# A Nanobody Interface with a Thioredoxin Domain-Containing Protein

The target was a thioredoxin domain-containing protein from *Batrachochytrium dendrobatidis*.

Target sequence: MVTPGTTIEAGDDLDAILRQAHHIPVIVDFYADWCGPCRILGPVLEKLVSANGKCILVKVNIDEAQEVSSRYQIASLPTVAAFRDGVLVDSFLGSRDPTFIKEFIEKISK

Starting nanobody, numbered sequentially along the chain: QVQLVESGGGLVQAEGSLRLSCLVSGDLSNVLAMGWYRQAPGKQREFVARIAVDDIIVYADSVRGRFTISKDNSKKTLYLQMGSLQPEDTAVYYCRLLRRRIYWGQGTQVTVSS

Structure prediction before any mutation:
């Protein structure tokens, strides 16, 4: 069972989470430990998703999730993708300021 | 909080079989998936098999048809039945569990001799 406003570290388990989220939007942060901007983005995403309370943040370390990263064609980091009912509905690349991220989360949560 | 202990590894001849077990203890609420990964010397850890909480199973292409993942909830144990083993299957095999985060076992060595 998945809980809105929480963060899950998923690896290759992303599809399992997408199936369990039924109607709850899922925001996925594809990152790596060596990625400097990812280290800035991750905590901001986690805080803003928690404050929003209507969607789930899933973190995917591409070095530990090569099958998922290849299937979604992750070519640059960080990549943030949003899913609703298992379907990709929006995404952005790179670290962004908190106002942009908050608006992204609010749009997905409608 | 969650502990995973693998067993059942060992030395086996090519075309042989092994069954790995992973005993799970601790807080098992909201487990979303369990699975097996492996790491050969000098290589990255790679996915082998996963069973999700909704019982959907996925296998890596390299093991499909030869390996079977299963679980016994009453024994809190995840299994990997490995058949038709080849030298390329030689690796340390890790049990993995997803709750809010990923938990790993210590690994069990599987060595397949020709």
């Amino acid at each position: 069972m998945v809980t809105p406003g929480t963060t899950i570290e998923a690896g290759d388990d992303l599809d399992a989470i997408l199936r369990q989220a039924h109607h709850i939007p899922v925001i996925v942060d594809f990152y790596a430990d060596w990625c400097g901007p990812c280290r800035i983005l991750g905590p901001v995403l986690e805080k803003l998703v928690s404050a929003n309370g209507k969607c789930i943040l899933v973190k995917v370390n591409i070095d530990e999730a090569q099958e998922v990263s290849s299937r979604y064609q992750i070519a640059s980091l960080p990549t943030v993708a949003a899913f609703r009912d298992g379907v990709l509905v929006d995404s952005f690349l790179g670290s962004r300021d908190p106002t942009f991220i908050k608006e992204f989360i609010e749009k997905i949560s409608k | 909080q969650v502990q995973l202990v693998e067993s059942g590894g060992g030395l086996v001849q090519a075309e042989g079989s092994l069954r790995l077990s992973c005993l799970v203890s601790g807080d098992l609420s909201n487990v979303l998936a369990m699975g097996w990964y492996r790491q050969a010397p000098g290589k990255q850890r790679e996915f082998v098999a996963r069973i999700a909480v909704d019982d959907i199973i996925v296998y890596a292409d390299s093991v499909r048809g030869r390996f079977t993942i299963s679980k016994d909830n009453s024994k809190k144990t995840l299994y990997l039945q490995m058949g038709s083993l080849q030298p390329e299957d030689t690796a340390v095999y890790y049990c993995r569990l997803l709750r809010r985060r990923i938990y790993w076992g210590q690994g069990t060595q599987v060595t397949v001799s020709s």

All structures and outcomes described here were predicted by computation and have not been verified by measurement.

## The CDR loops

Under Arg100Leu, the predicted affinity of the binder moved downward. Arg100, in CDR3, had shared a backbone-to-backbone hydrogen bond with target Glu9, and with leucine there the complex could not be modelled reliably. Leucine can make the same backbone bond, so that contact did not explain the loss. The starting sequence remained the working design.

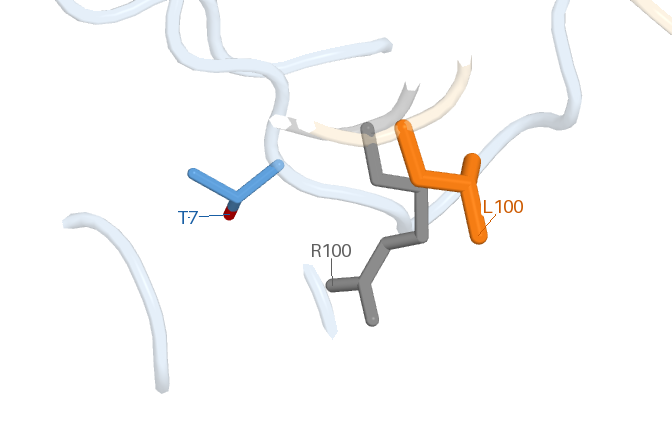
Arg100Leu near target Thr7, with the old side chain in gray, the new one in orange and the target in blue. The close-ups each come from a single predicted structure, whose polar contacts are dashed; the description keeps to bonds found in a majority of the models.

The Ala33Thr mutant was predicted to be strongly affinity-enhancing and became the working design. In CDR1, Ala33 had rested against target Asp13; threonine kept that packing and added a hydrogen bond, while binder Leu32 gained contact with target Gln20. Together these apparently outweighed the loss of binder Tyr37's hydrogen bond to target Asp12, and of the Arg50 salt bridge and Leu98 packing that the binder had made with target Asp13.

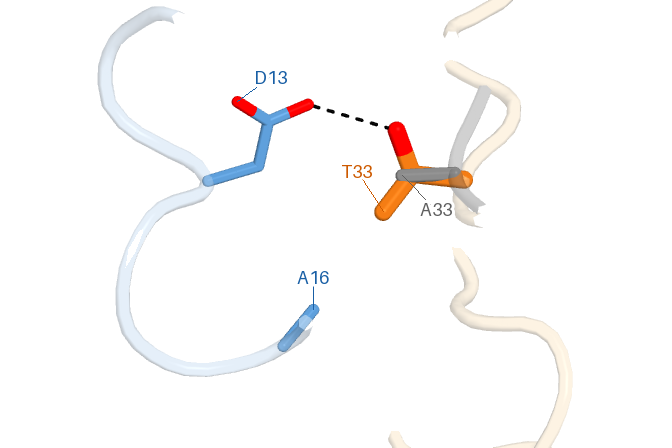
Ala33Thr beside target Asp13 and Ala16.

Introducing Arg101Ser brought a decline in predicted binding, and the change was dropped. Both side chains at this CDR3 position only grazed target Glu9, and binder Arg50 even gained a salt bridge to target Asp15. The contacts left the result unexplained.

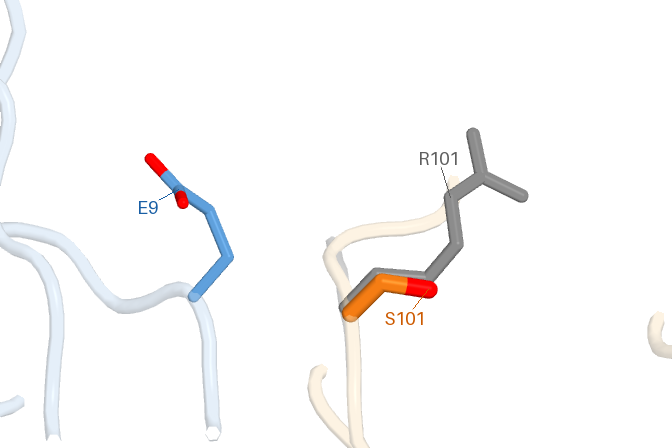
Arg101Ser beside target Glu9.

When Asp54Ile was applied, predicted binding went down sharply. Asp54, in CDR2, had made a salt bridge with Arg19 and a hydrogen bond with Gln20 on a target helix. An isoleucine side chain can supply neither, which probably explained why the variant had no dependable placement on the target. Aspartate was kept.

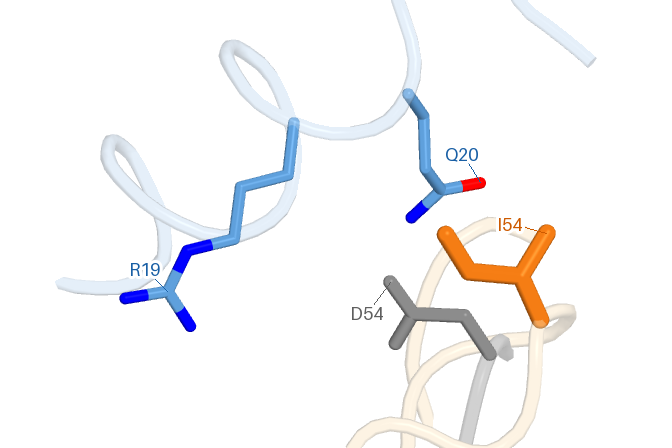
Asp54Ile with target Arg19 and Gln20.

The predicted outcome of Leu32Arg/Arg50Ile was a large loss of binding. Leu32 in CDR1 had lain against target Met1, Ile8 and Gln20, while Arg50 in CDR2 had touched target Asp13 and hydrogen-bonded to the backbone of target Asp12. No convincing complex emerged, and the pair was rejected. Adding a charge to a largely nonpolar patch or removing one beside two carboxylates could each have been responsible.

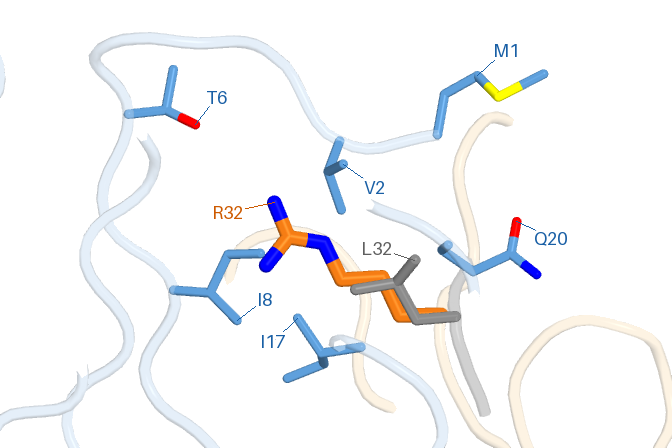
Leu32Arg, laid onto the earlier design's pose, among target Met1, Val2, Thr6, Ile8, Ile17 and Gln20.

## CDR3 and the target strand

With Leu98Asn/Arg100Gly in place, the target was predicted to be engaged better than by the working design, and both changes were carried forward. Leu98 had made nonpolar contacts with target Ile8, Ala10 and Ile17; asparagine instead hydrogen-bonded to target Asp13 and the backbone of target Glu9. Gly100 gave up arginine's contact with target Thr6 but preserved the backbone bond to target Glu9.

Elsewhere, binder Tyr37 and Arg50 recovered their hydrogen bond and salt bridge, Leu32 traded packing against target Gln20 for target Ile17, and binder Arg50 and Ile102 each lost a packing contact. The richer polar network plausibly drove the gain, though neither change could be credited alone.

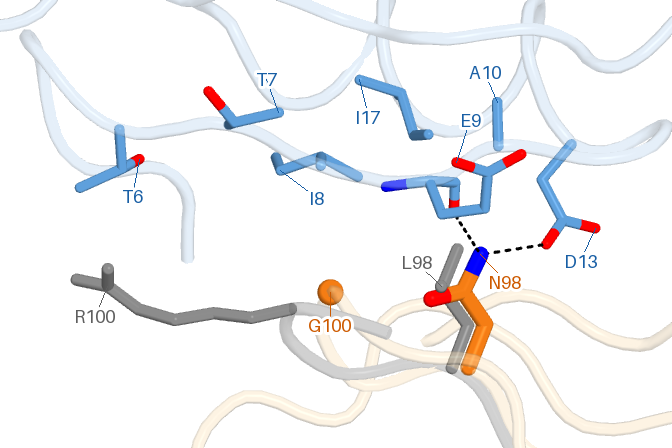
Leu98Asn/Arg100Gly along target Thr6 to Ala10, with target Asp13 and Ile17.

Under Ile56Gly/Asn98Thr, predicted affinity fell steeply, and the pair was discarded. Ile56, in CDR2, had leaned on target Arg19, and Asn98 had linked target Glu9 and Asp13. The variant could not be positioned with confidence. Glycine removed a packing surface and threonine shortened a polar side chain, but the trial did not separate their effects.

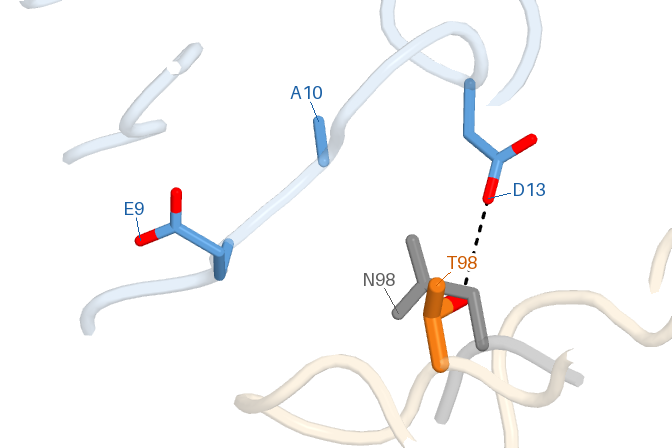
Asn98Thr with target Glu9, Ala10 and Asp13.

The Gly100Arg/Ile102Val mutant was computed to be strongly affinity-reducing and was not retained. Arginine kept the backbone bond to target Glu9, whereas the shorter Val102 lost isoleucine's packing on that residue and found no steady replacement. Binder Leu32 also exchanged target Ile8 for Ala16, and binder Arg50 came close to the like-charged target Arg71. Either change might have caused this rearrangement.

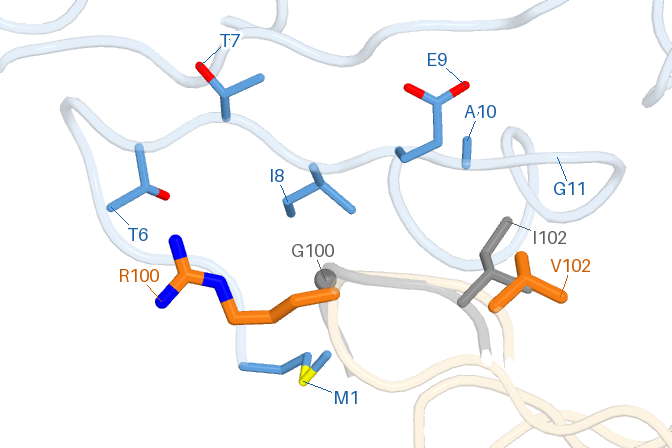
Gly100Arg/Ile102Val with target Met1 and Thr6 to Gly11.

## CDR1 and CDR2 at the target loop and helix

Introducing Thr33Met gave a large decline in predicted binding, so threonine stayed. Methionine still touched target Asp13 but made no hydrogen bond to it, and binder Arg50 lost its salt bridge to the same residue. A long nonpolar side chain seemed a poor neighbor for this carboxylate.

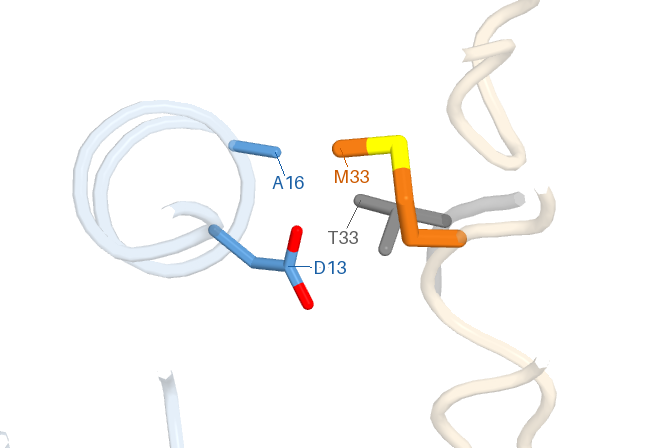
Thr33Met beside target Asp13 and Ala16.

When Thr33Ser was applied, predicted binding again dropped sharply, and the change was rejected. Serine held the hydrogen bond to target Asp13 but lost the packing. Although binder Arg50 gained contact with target Asp12, binder Leu32 left target Ile8 and binder Arg96 lost its bond to the backbone of target Ala10. Alanine, methionine and serine had each supplied only one of threonine's two interactions, suggesting that the site needed both.

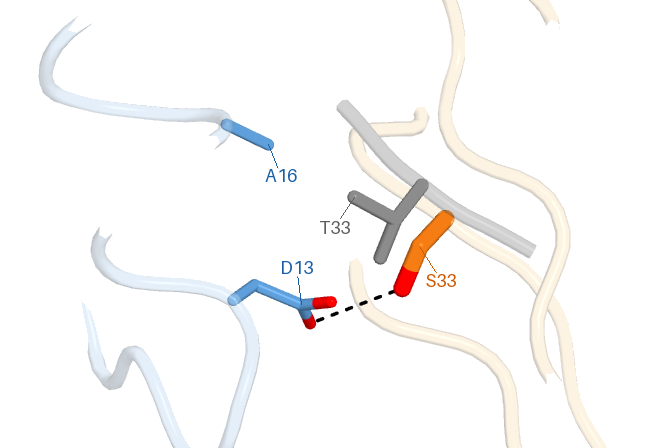
Thr33Ser beside target Asp13 and Ala16.

The outcome of Ile56Arg was a loss in predicted engagement, and isoleucine was kept. Arginine still lay against target Arg19, but now set one positive charge next to another. Repulsion was a likely cause, and the hydrogen bond from binder Tyr37 to target Asp12 also disappeared.

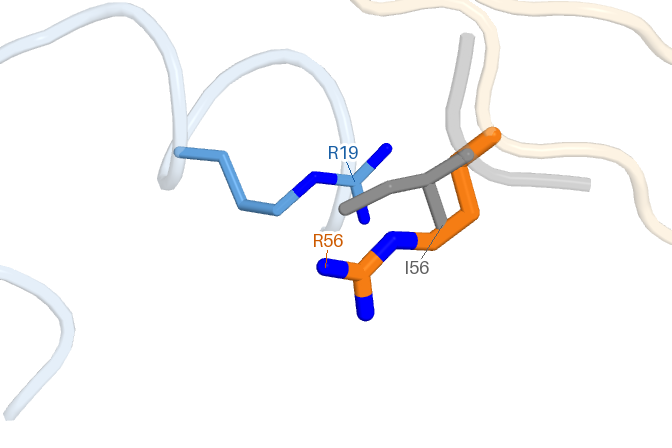
Ile56Arg beside target Arg19.

With Leu32Ile/Thr33Asp in place, modelled engagement was far worse than for the working design, which stayed unchanged. Leu32 had nestled against target Ile8 and Ile17, and Thr33 had bonded to target Asp13; the variant yielded no trustworthy bound structure. Asp33 would be expected to repel the target carboxylate, although altered branching at position 32 may also have mattered.

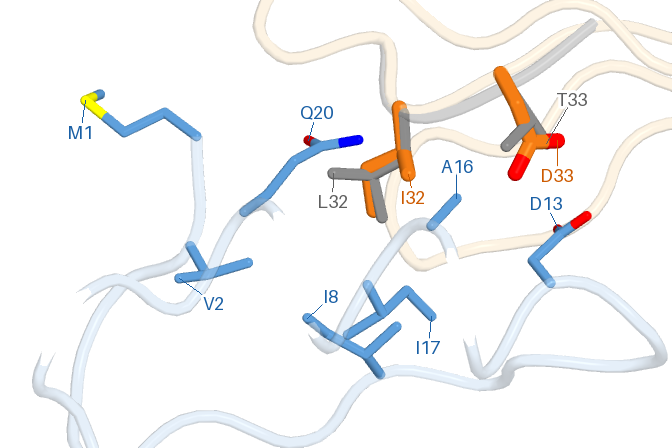
Leu32Ile/Thr33Asp, laid onto the earlier design's pose, with target residues including Ile8, Asp13 and Ile17.

Under Leu32Gly, predicted affinity moved far downward, and leucine was retained. Glycine had no side chain to offer target Ile8 and Ile17, and the binder's placement became uncertain. This single change pointed to the value of hydrophobic packing here, though a more flexible CDR1 could have contributed.

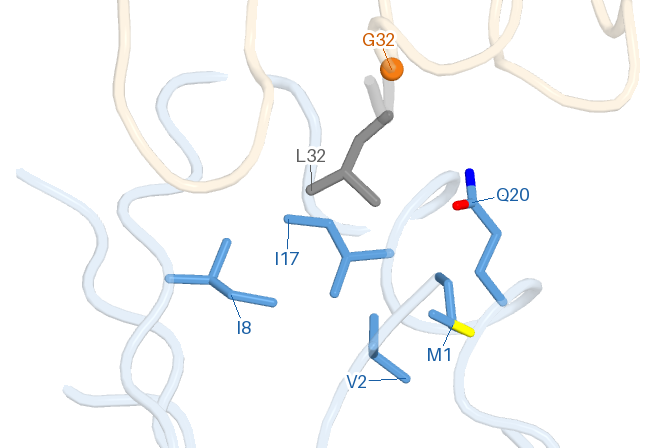
Leu32Gly, laid onto the earlier design's pose, with target Met1, Val2, Ile8, Ile17 and Gln20.

## The target's aspartate pair and N-terminus

The Arg50His/Asn98Val mutant was predicted to be strongly affinity-reducing and was set aside. Arg50 had bonded to the backbone of target Asp12 and formed a salt bridge with target Asp13; histidine merely rested against the latter. Valine lost both of Asn98's hydrogen bonds and only brushed the target. Binder Tyr37 and Arg96 lost hydrogen bonds too, and new contacts from binder Leu32, Phe47 and Ile102 evidently did not compensate.

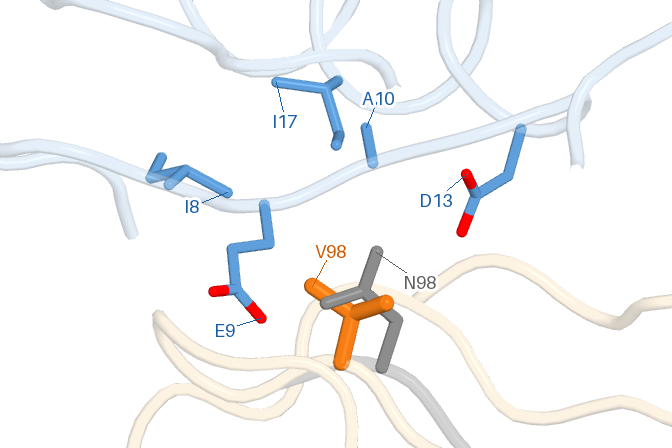
Asn98Val among target Ile8, Glu9, Ala10, Asp13 and Ile17.

Introducing Arg96Lys produced an improvement in predicted binding, and the variant became the working design. In CDR3, Arg96 had bonded to the backbone of target Ala10 and paired with target Asp13. Lysine gave up the backbone bond but formed salt bridges to both target Asp12 and Asp13. Target Asp12 also gained packing from binder Tyr37 and a salt bridge from binder Arg50. Since the charge was unchanged, lysine's smaller tip probably fitted the aspartate pair better.

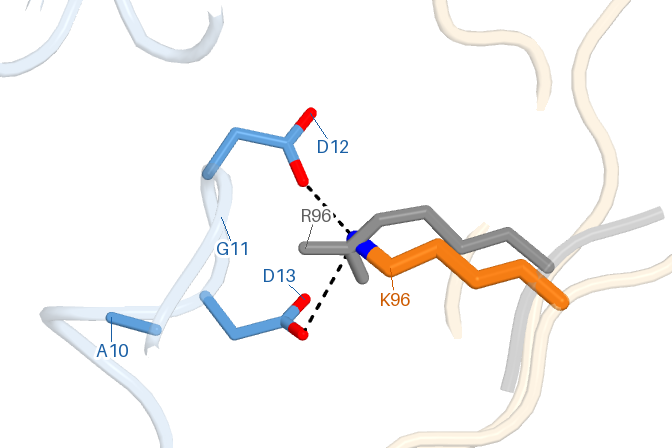
Arg96Lys with target Ala10, Gly11, Asp12 and Asp13.

When Asn30Pro was applied, predicted binding went down, and asparagine stayed. Either residue at this CDR1 position made only glancing contact with target Met1, so the contacts offered no explanation. Proline may have constrained the loop unfavorably.

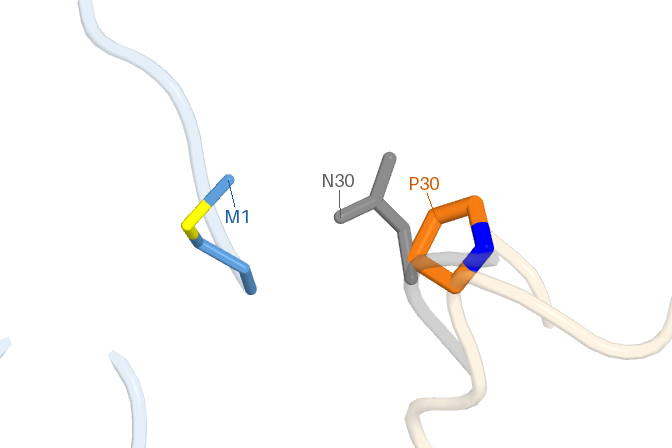
Asn30Pro near target Met1.

The outcome of Arg50Tyr/Asn98Thr was a large predicted loss, and neither change was kept. Tyrosine lay against target Asp13 and Ala16 but lacked arginine's salt bridges and its bond to the target backbone. Thr98 still bonded to target Asp13, yet missed the backbone of target Glu9 and Ala10, both of which Asn98 had reached. Binder Lys96 also lost both salt bridges. Fresh contacts from binder Leu32, Gln44 and Phe47 apparently could not replace this polar network.

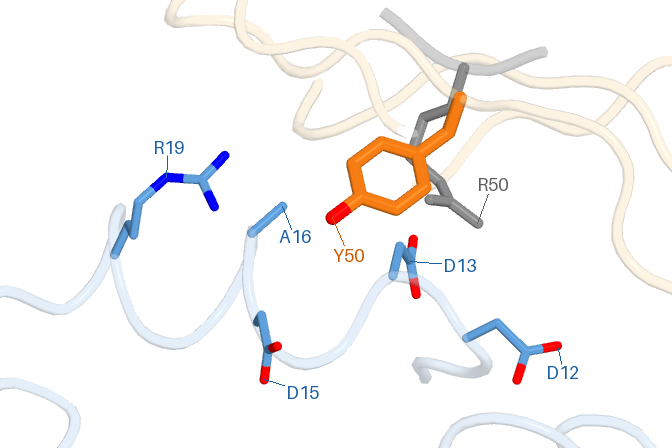
Arg50Tyr with target Asp12, Asp13, Asp15, Ala16 and Arg19.

## The interface as a whole

The best design carried Ala33Thr/Arg96Lys/Leu98Asn/Arg100Gly. It was predicted to bind far better than the starting nanobody, and its interface was modelled with confidence.

Final sequence: QVQLVESGGGLVQAEGSLRLSCLVSGDLSNVLTMGWYRQAPGKQREFVARIAVDDIIVYADSVRGRFTISKDNSKKTLYLQMGSLQPEDTAVYYCKLNRGRIYWGQGTQVTVSS

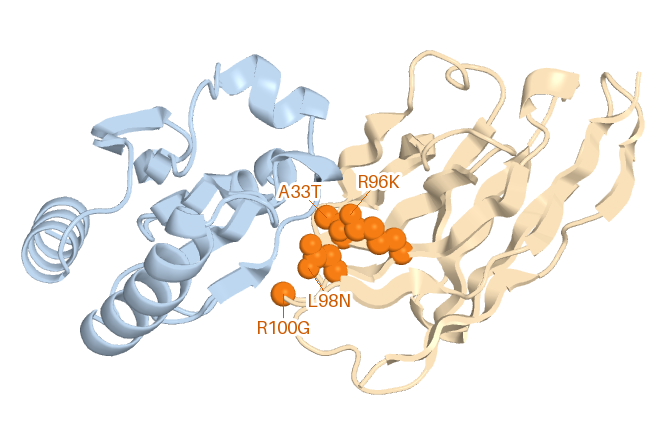
The whole final complex, with the target in pale blue, the binder in pale orange and the side chains that differ from the start as orange spheres.

The predictions favored a binder that surrounded target Asp12 and Asp13 with positive charges and hydrogen-bond donors: Arg50 and Lys96 for salt bridges, framework Tyr37 for a hydroxyl, and Thr33 for both a hydroxyl and close packing. Along the target strand, they favored binder Asn98 and Gly100 in combination, bonding to the target backbone, with Ile102 against target Glu9. Binder Leu32 supplied a hydrophobic side chain for target Ile8 and Ile17, while acidic Asp54 and nonpolar Ile56 of the binder complemented target Arg19.

The predictions argued against stripping the side chain from binder position 32, losing either interaction at 33, removing the carboxylate at 54 or placing a positive charge at 56. Replacing Arg50 or Asn98 also fared poorly, although both were tested only in paired changes. Even the marginal binder positions 30 and 101 were not free to vary, since proline at the first and serine at the second each lowered predicted binding.